# A minibinder against a Terrabacteria Mutator protein

The binder covers one side of a helix and the neighbouring loops on its target, a Mutator protein from the Terrabacteria group. This surface mixes leucines and tyrosines with charged side chains, and the 85-residue binder meets it mainly with its strands.

Target sequence: MKKTTLCYLIKDDSYLMLKRDKKTNDPNHSKYIGVGGKVEPCESVTECLLREVYEETGFKLTGYHYHGIVYFHSDTFESEEMHLFTSSEYLGTLKETIEGSFYYVNQSEVYELNLWEGDPIFLKAIEEKRPFFRLNLYYEKDKLISHQFLETHE

Starting binder sequence: MVRELLEELAKKYGLKYDIEEDNKGRYYLLEDEDGNFAVIKFRRENGKPVVELFLFAKKDKKSKKLWNKLLKLLIKAVLEEEAEQ

Predicted complex (target, then binder):
């Protein structure tokens, strides 16, 4: 199972969303997602978070919140263990990326975007300030079939 | 002091540096063109200095060794300068 990070960067009441619109063979093509990527060998989750945010946006994180782990189960794509973060504390100036186009989207409007069907589930968990969570998402192709928050053990 | 150390390290190793400050703390920055960077975030809690580190160094041995060295020097300098106040 590949290990990844995803970070929603926050400015005022908006998320910085990445529309994946520059590669047609991208599984995320036309979707809006956060900033992140695959954890490399010998790299910690936190190192990956800082690296991916810097590489994609030019921002250097000076704080973050670690919300939980989302497990993607798919009949089409490789299963994924995604480490989920937000941050409103970072330095630098947003730069362009070859991965897609950036948009600041008000948090009340993010659910109107072309998101993966499971993303609203963990976005709402973040907004409801749910304690650190583990979430299973079950997909068939692009369709969310079911989901389950796991029982927490400290 | 810390600015002079930052300038010396930046010159010696071909790095960029900066110092920023807001209501949450003071930030000492070093970065290179390869994506390595360090941010030292300084603040006081109940009158005592608190330092937070945000570091990425590529996994190769040379980068990790250099950036750990830089951090040690900077942390020491930041704490020494702030103790004088």
């Amino acid at each position: 199972m590949k290990k990844t990070t995803l970070c929603y960067l926050i400015k005022d009441d908006s998320y910085l969303m990445l529309k994946r619109d520059k590669k047609t063979n991208d599984p995320n093509h036309s979707k809006y997602i956060g900033v992140g990527g695959k954890v490399e060998p010998c790299e910690s989750v936190t190192e990956c978070l800082l690296r991916e945010v810097y590489e994609e946006t030019g921002f250097k994180l000076t704080g973050y919140h670690y919300h939980g782990i989302v497990y993607f189960h798919s009949d089409t794509f490789e299963s994924e263990e995604m480490h989920l973060f937000t941050s409103s504390e970072y330095l630098g100036t947003l730069k362009e990326t070859i991965e897609g186009s950036f948009y600041y989207v008000n948090q009340s409007e993010v659910y109107e975007l072309n998101l993966w069907e499971g993303d609203p589930i963990f976005l709402k968990a973040i907004e409801e300030k749910r304690p650190f969570f583990r979430l299973n998402l079950y997909y068939e192709k692009d369709k969310l079939i079911s989901h389950q928050f796991l029982e927490t053990h400290e | 002091m810390v600015r002079e150390l930052l300038e010396e390290l930046a010159k010696k190793y071909g790095l960029k540096y900066d110092i920023e400050e807001d209501n949450k703390g003071r930030y000492y920055l070093l970065e290179d063109e390869d994506g390595n960077f360090a941010v030292i975030k300084f603040r006081r809690e109940n009158g005592k200095p608190v330092v937070e580190l945000f570091l990425f160094a590529k996994k190769d041995k040379k980068s990790k060794k250099l950036w750990n060295k830089l951090l040690k020097l900077l942390i020491k300098a930041v704490l020494e300068e702030e103790a004088e106040q």

Every structure and every effect on binding described here is a computed estimate, not a measurement. Each candidate is made from the best design so far, called the baseline, and compared with it.

## The strands facing the target

In the starting binder, Glu31 on strand 2 forms a hydrogen bond to target Tyr54 and a salt bridge to Lys60, while Phe54 on strand 4 lies along the target loop from Leu61 to Tyr64. Is Glu31Ile/Phe54Trp predicted to bind more tightly?

No, less tightly, and the candidate cannot be placed reliably on the target. Isoleucine cannot make glutamate's polar bonds and tryptophan may be too bulky for the loop, but either swap could be responsible.

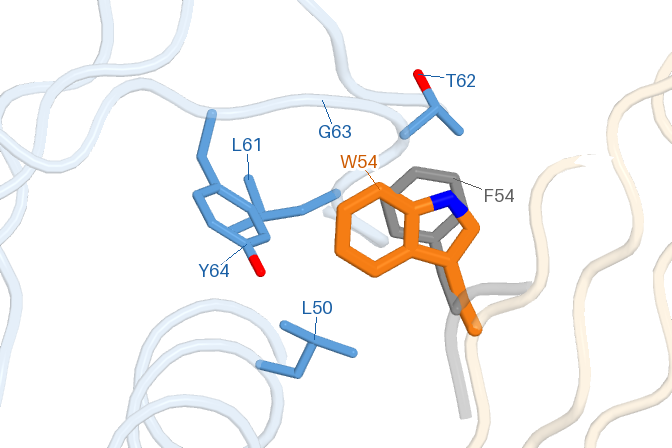
Phe54Trp laid onto the earlier design's pose, with the old side chain gray, the new one orange, and target Leu50 and Leu61 to Tyr64 blue. Here and below, any dashes link polar atoms that lie close in one sampled model; the text goes by what most predictions agree on, which may be fewer bonds.

Binder Phe56, on strand 4, rests against target Arg51. What does Phe56Tyr do to predicted affinity?

It raises it, and this candidate becomes the baseline. Tyrosine keeps the Arg51 contact and also reaches target Glu47. A ring tipped with a hydroxyl probably suits this charged stretch of helix, offering a flat face to the arginine and a polar end to its surroundings.

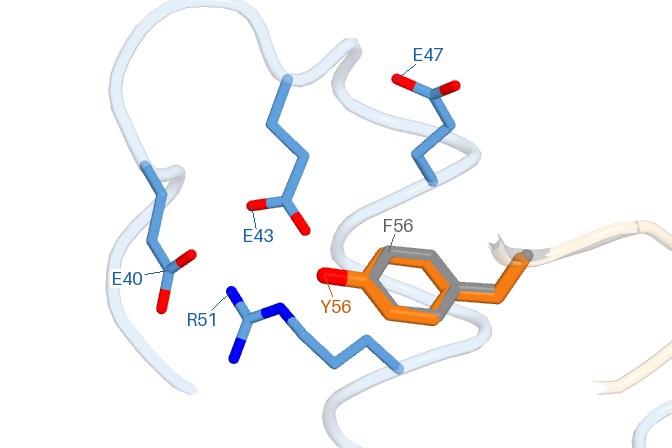
Phe56Tyr beside target Glu40, Glu43, Glu47 and Arg51.

Binder Leu29, on strand 2, sits against target Lys60 and Leu91. How does Leu29Ser fare in the prediction?

It fares far better and is carried forward. Serine only grazes Lys60, so added contact does not explain the gain. Perhaps leucine crowds the lysine, and a small polar side chain lets the surfaces settle together.

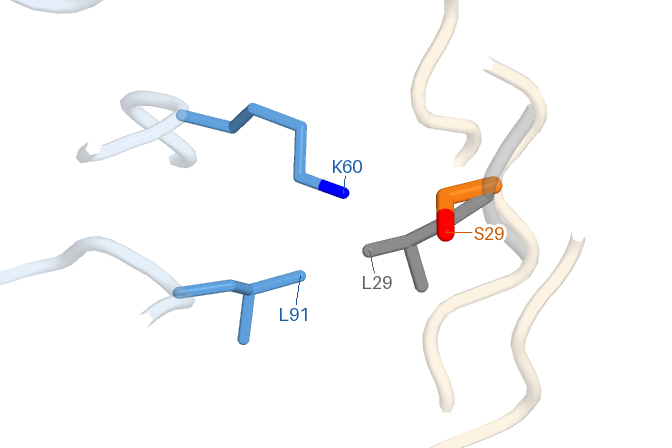
Leu29Ser with target Lys60 and Leu91.

Binder Phe54 now touches target Leu50 as well as the loop from Leu61 to Tyr64. If a candidate differs only by Phe54Ala, how does its affinity compare?

Its predicted affinity is much lower, and no dependable bound arrangement emerges. A methyl group cannot cover the same stretch of target, which suggests that the ring is a main anchor.

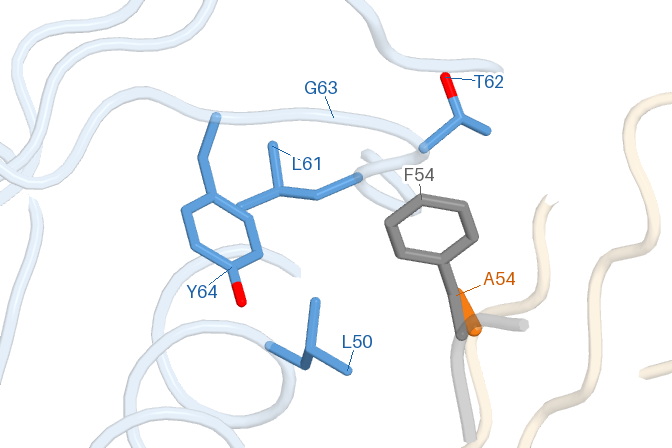
Phe54Ala with target Leu50, Leu61, Thr62, Gly63 and Tyr64.

Binder Glu52, on strand 4, has no lasting contact with the target. Does Glu52Val compromise binding?

Yes, modelled binding weakens. Valine makes no lasting contact either, but binder Lys41 loses its hydrogen bond to the backbone of target Thr62. The glutamate may help hold that lysine in position.

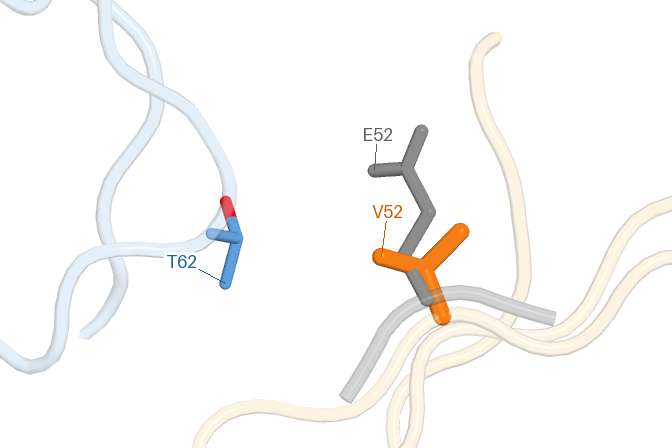
Glu52Val shown with target Thr62.

## The target helix and the loops alongside

Binder Tyr56 lies against target Glu47 and Arg51. Would Tyr56His be likely to loosen the binder's hold?

Yes, the predicted hold is far weaker. Histidine keeps only Arg51, and binder Phe37 loses touch with target Leu50. The smaller ring seems unable to span the two helix residues, even though it is aromatic and polar.

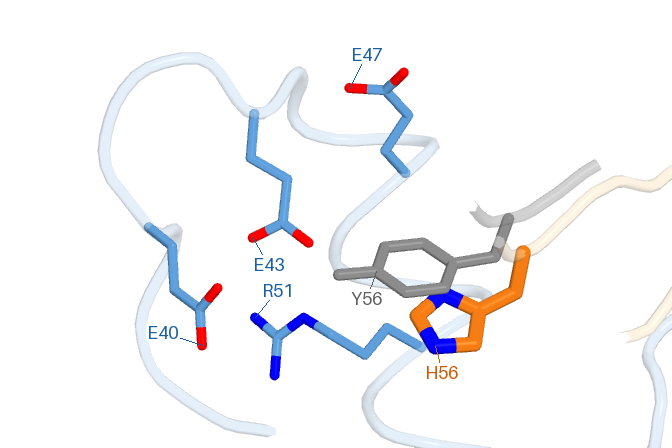
Tyr56His with target Glu40, Glu43, Glu47 and Arg51.

Binder Glu20, on strand 1, just brushes target Leu91, while binder Phe37, on strand 3, nestles against Leu50, Tyr54 and Lys60. Is Glu20Trp/Phe37Glu expected to bind more tightly than the baseline?

No, much less tightly, and its placement on the target is uncertain. Putting a charge where a ring covers leucine and tyrosine is plausibly costly, although the effect of the new tryptophan cannot be separated out.

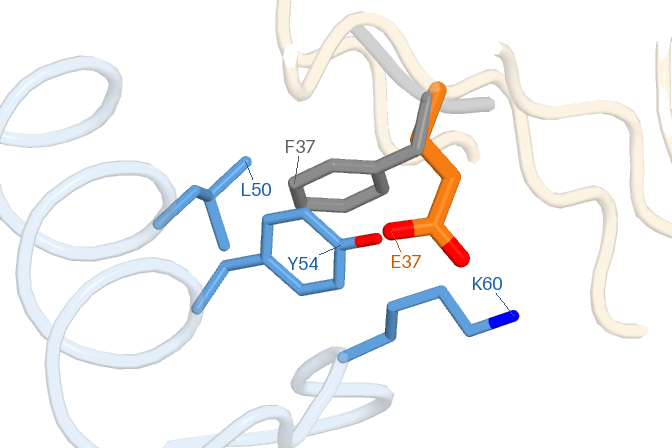
Phe37Glu laid onto the earlier design's pose, with target Leu50, Tyr54 and Lys60.

Binder Glu31 pairs with target Lys60, and binder Lys41, on strand 3, pairs with Glu89 while donating a hydrogen bond to the Thr62 backbone. What does Glu31Leu/Lys41Gln do to computed affinity?

It reduces it sharply, leaving no trustworthy model of the complex. Neither new side chain is charged, so the likely cause is the loss of the salt bridges, with each swap's share unknown.

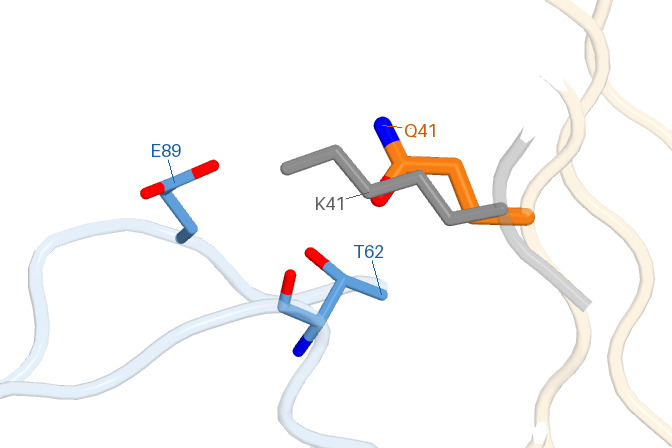
Lys41Gln laid onto the earlier design's pose, with target Thr62 and Glu89.

Binder Val39, on strand 3, leans on target Lys60, and binder Tyr56 spans Glu47 and Arg51. How is Val39Thr/Tyr56Val predicted to fare against the baseline?

It fares worse. Threonine only skims target Lys60, Thr62 and Leu91, and the new valine meets Leu50 and Arg51 but misses Glu47. Binder Phe37 also slips off Leu50. Looser packing at either swapped position could account for the decline.

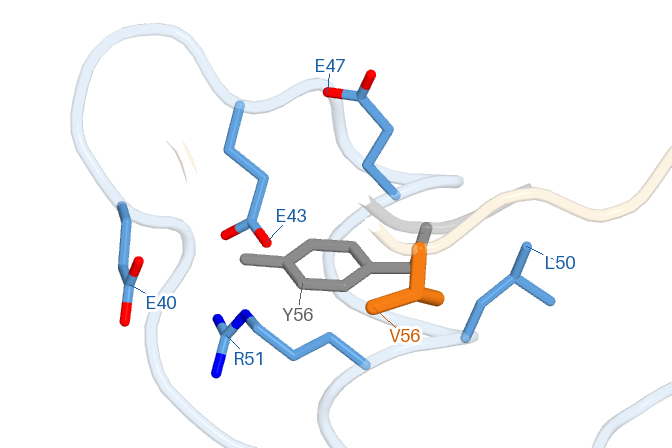
Tyr56Val with target Glu40, Glu43, Glu47, Leu50 and Arg51.

Binder Leu55, on strand 4, makes only glancing contact with target Leu50, and Leu71, on the binder's second helix, has no regular partner on the target. Imagine a candidate differing only by Leu55Ala/Leu71Ala: how would its affinity compare?

Its predicted affinity is higher, and both swaps join the baseline. Contacts at the two positions stay as they were, while binder Lys41 now also presses against target Thr62. Trimming the leucines may subtly shift how the strands sit, but the contacts give no clear explanation, and neither swap is tested alone.

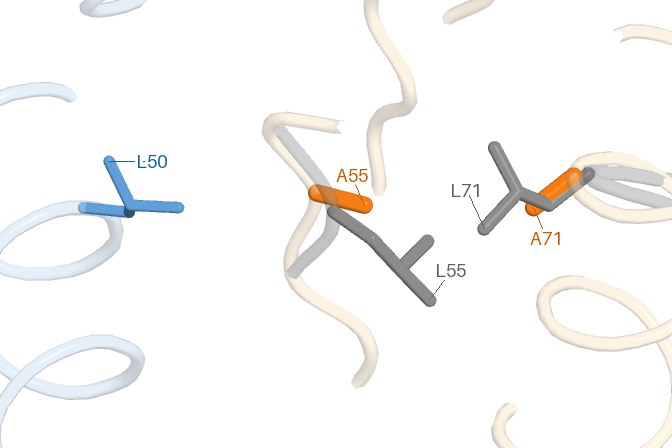
Leu55Ala/Leu71Ala shown with target Leu50.

In this baseline, binder Tyr56 still covers target Glu47 and Arg51. Does Tyr56Leu compromise binding?

Yes, severely, according to the prediction. Leucine retains Arg51 without Glu47, and binder Phe37 again parts from target Leu50. Hydrophobic bulk alone apparently cannot replace tyrosine's reach and polar tip.

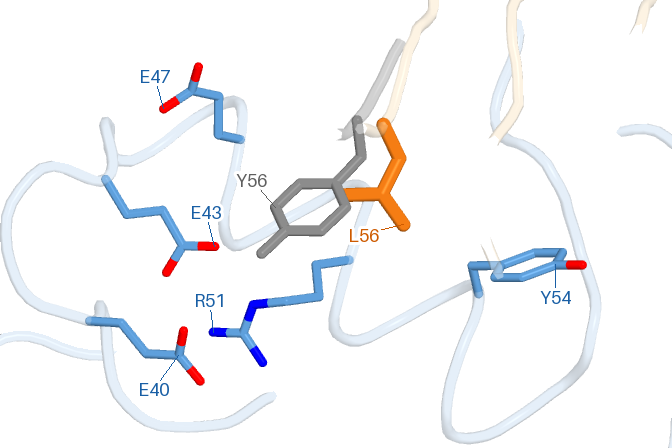
Tyr56Leu with target Glu40, Glu43, Glu47, Arg51 and Tyr54.

## The rim of the interface

Binder Tyr27, on strand 2, lies across target Thr62 and Leu91. Would Tyr27Leu be likely to weaken the hold?

Yes, the computed hold is much weaker. Leucine touches the same residues, binder Val39 gains contact with both, and binder Lys64 forms a salt bridge to target Glu47, while binder Lys24 leaves target Glu89. These changes do not readily explain so large a drop. The broad ring may simply fit this surface better.

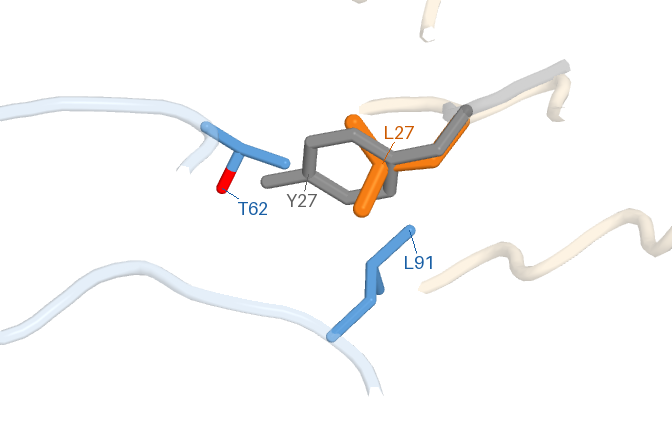
Tyr27Leu with target Thr62 and Leu91.

In the binder's loops, Lys24 rests on target Glu89 and Gly35 scarcely reaches target Tyr54. Is Lys24Arg/Gly35Ala predicted to bind more tightly than the baseline?

No, less tightly. Arginine keeps Glu89 and adds a hydrogen bond to the backbone of target Ser88, and alanine settles against Tyr54, but binder Lys41 loses its packing against Thr62. That loss, or the loss of glycine's backbone freedom, may outweigh the local gains.

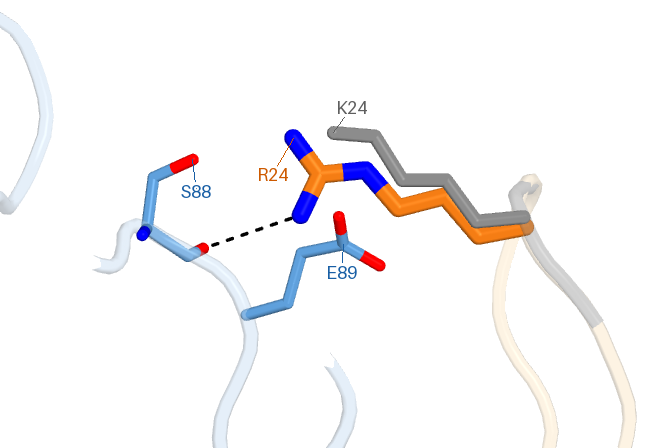
Lys24Arg with target Ser88 and Glu89.

## Around target Leu50 and Tyr54

Binder Gly35 lightly touches target Tyr54, and binder Tyr56 meets Glu47 and Arg51 on the same helix. How does Gly35Tyr/Tyr56Arg fare in the prediction?

It fares far worse. The new tyrosine contacts target Tyr54 and Glu55, and binder Lys64 pairs with Glu47. However, the new arginine lies against target Arg51, bringing like charges together, and binder Phe37 loses Leu50. Repulsion and the missing Tyr56 ring are plausible causes, though Gly35Tyr may contribute.

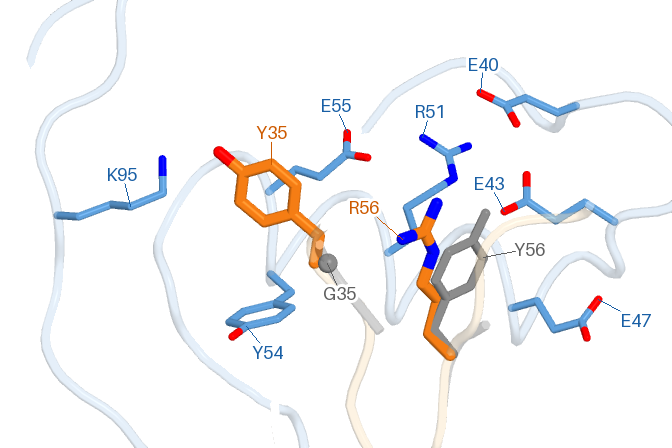
Gly35Tyr/Tyr56Arg with target residues including Glu47, Arg51, Tyr54 and Glu55.

Binder Phe37 touches target Leu50, Tyr54 and Lys60. With Phe37Leu as the only difference, how would affinity compare?

It is predicted to be far lower. Leucine keeps only Lys60, suggesting that a large ring is needed to reach the hydrophobic residues on the helix.

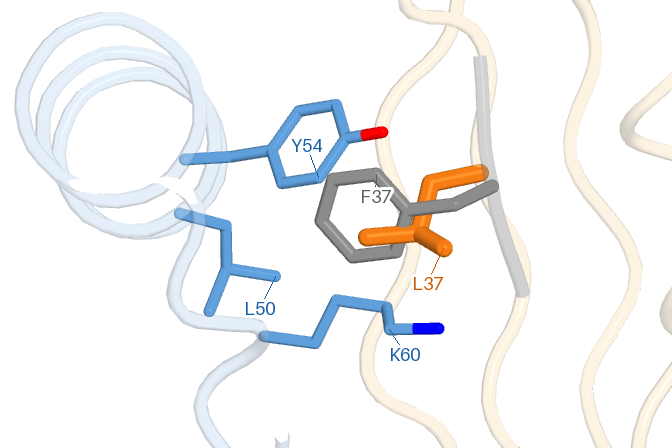
Phe37Leu with target Leu50, Tyr54 and Lys60.

Starting again from binder Phe37 against target Leu50, Tyr54 and Lys60, would Phe37Trp be likely to compromise the hold?

Probably not: the predicted hold is about the same, and the baseline keeps phenylalanine. Tryptophan touches the same residues, consistent with a preference for a large aromatic group. Elsewhere, binder Val39 gains target Thr62 and Leu91, and binder Tyr56 forms a hydrogen bond to Glu43, while binder Lys41 loses its packing against Thr62.

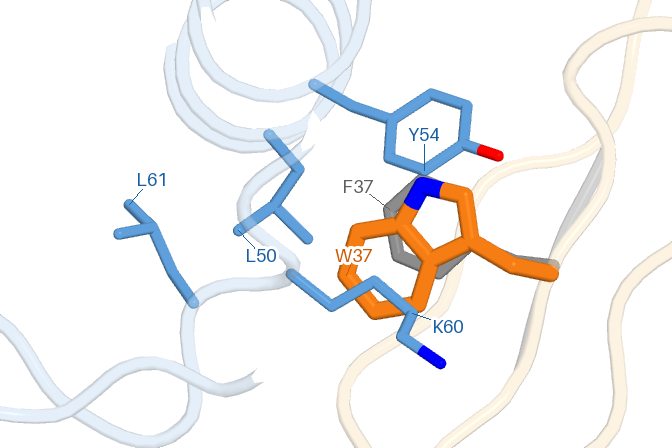
Phe37Trp with target Leu50, Tyr54, Lys60 and Leu61.

## The whole interface

The best design overall carries Leu29Ser/Leu55Ala/Phe56Tyr/Leu71Ala. It is predicted to bind far better than the starting binder, and its interface is modelled with confidence.

Final binder sequence: MVRELLEELAKKYGLKYDIEEDNKGRYYSLEDEDGNFAVIKFRRENGKPVVELFAYAKKDKKSKKLWNKLAKLLIKAVLEEEAEQ

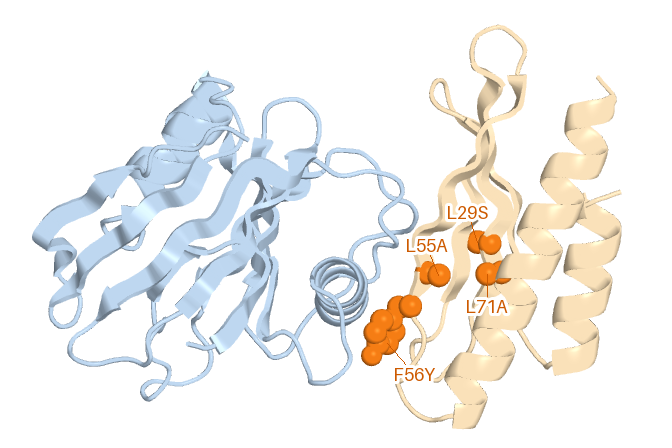
The whole final complex, with the target pale blue, the binder pale orange, and side chains that differ from the start as orange spheres.

The predictions favor a binder that presents aromatic side chains from its strands. Tyr27 covers target Thr62 and Leu91, Phe54 follows the target loop from Leu61 to Tyr64, and phenylalanine or tryptophan at position 37 spans target Leu50, Tyr54 and Lys60. At position 56, tyrosine does best and is the only residue tried that lies against both Glu47 and Arg51.

Around these rings, they favor keeping binder Glu31 opposite target Lys60, binder Lys41 opposite Glu89 and Thr62, and binder Val39 against Lys60, although that evidence comes from paired swaps. They also prefer small, polar serine to leucine at position 29, alanines at 55 and 71 taken together, and glutamate to valine at 52.

They argue against replacing the aromatic anchors with smaller or aliphatic side chains, placing positive charge beside target Arg51, and assuming that extra contacts at the rim make a better design.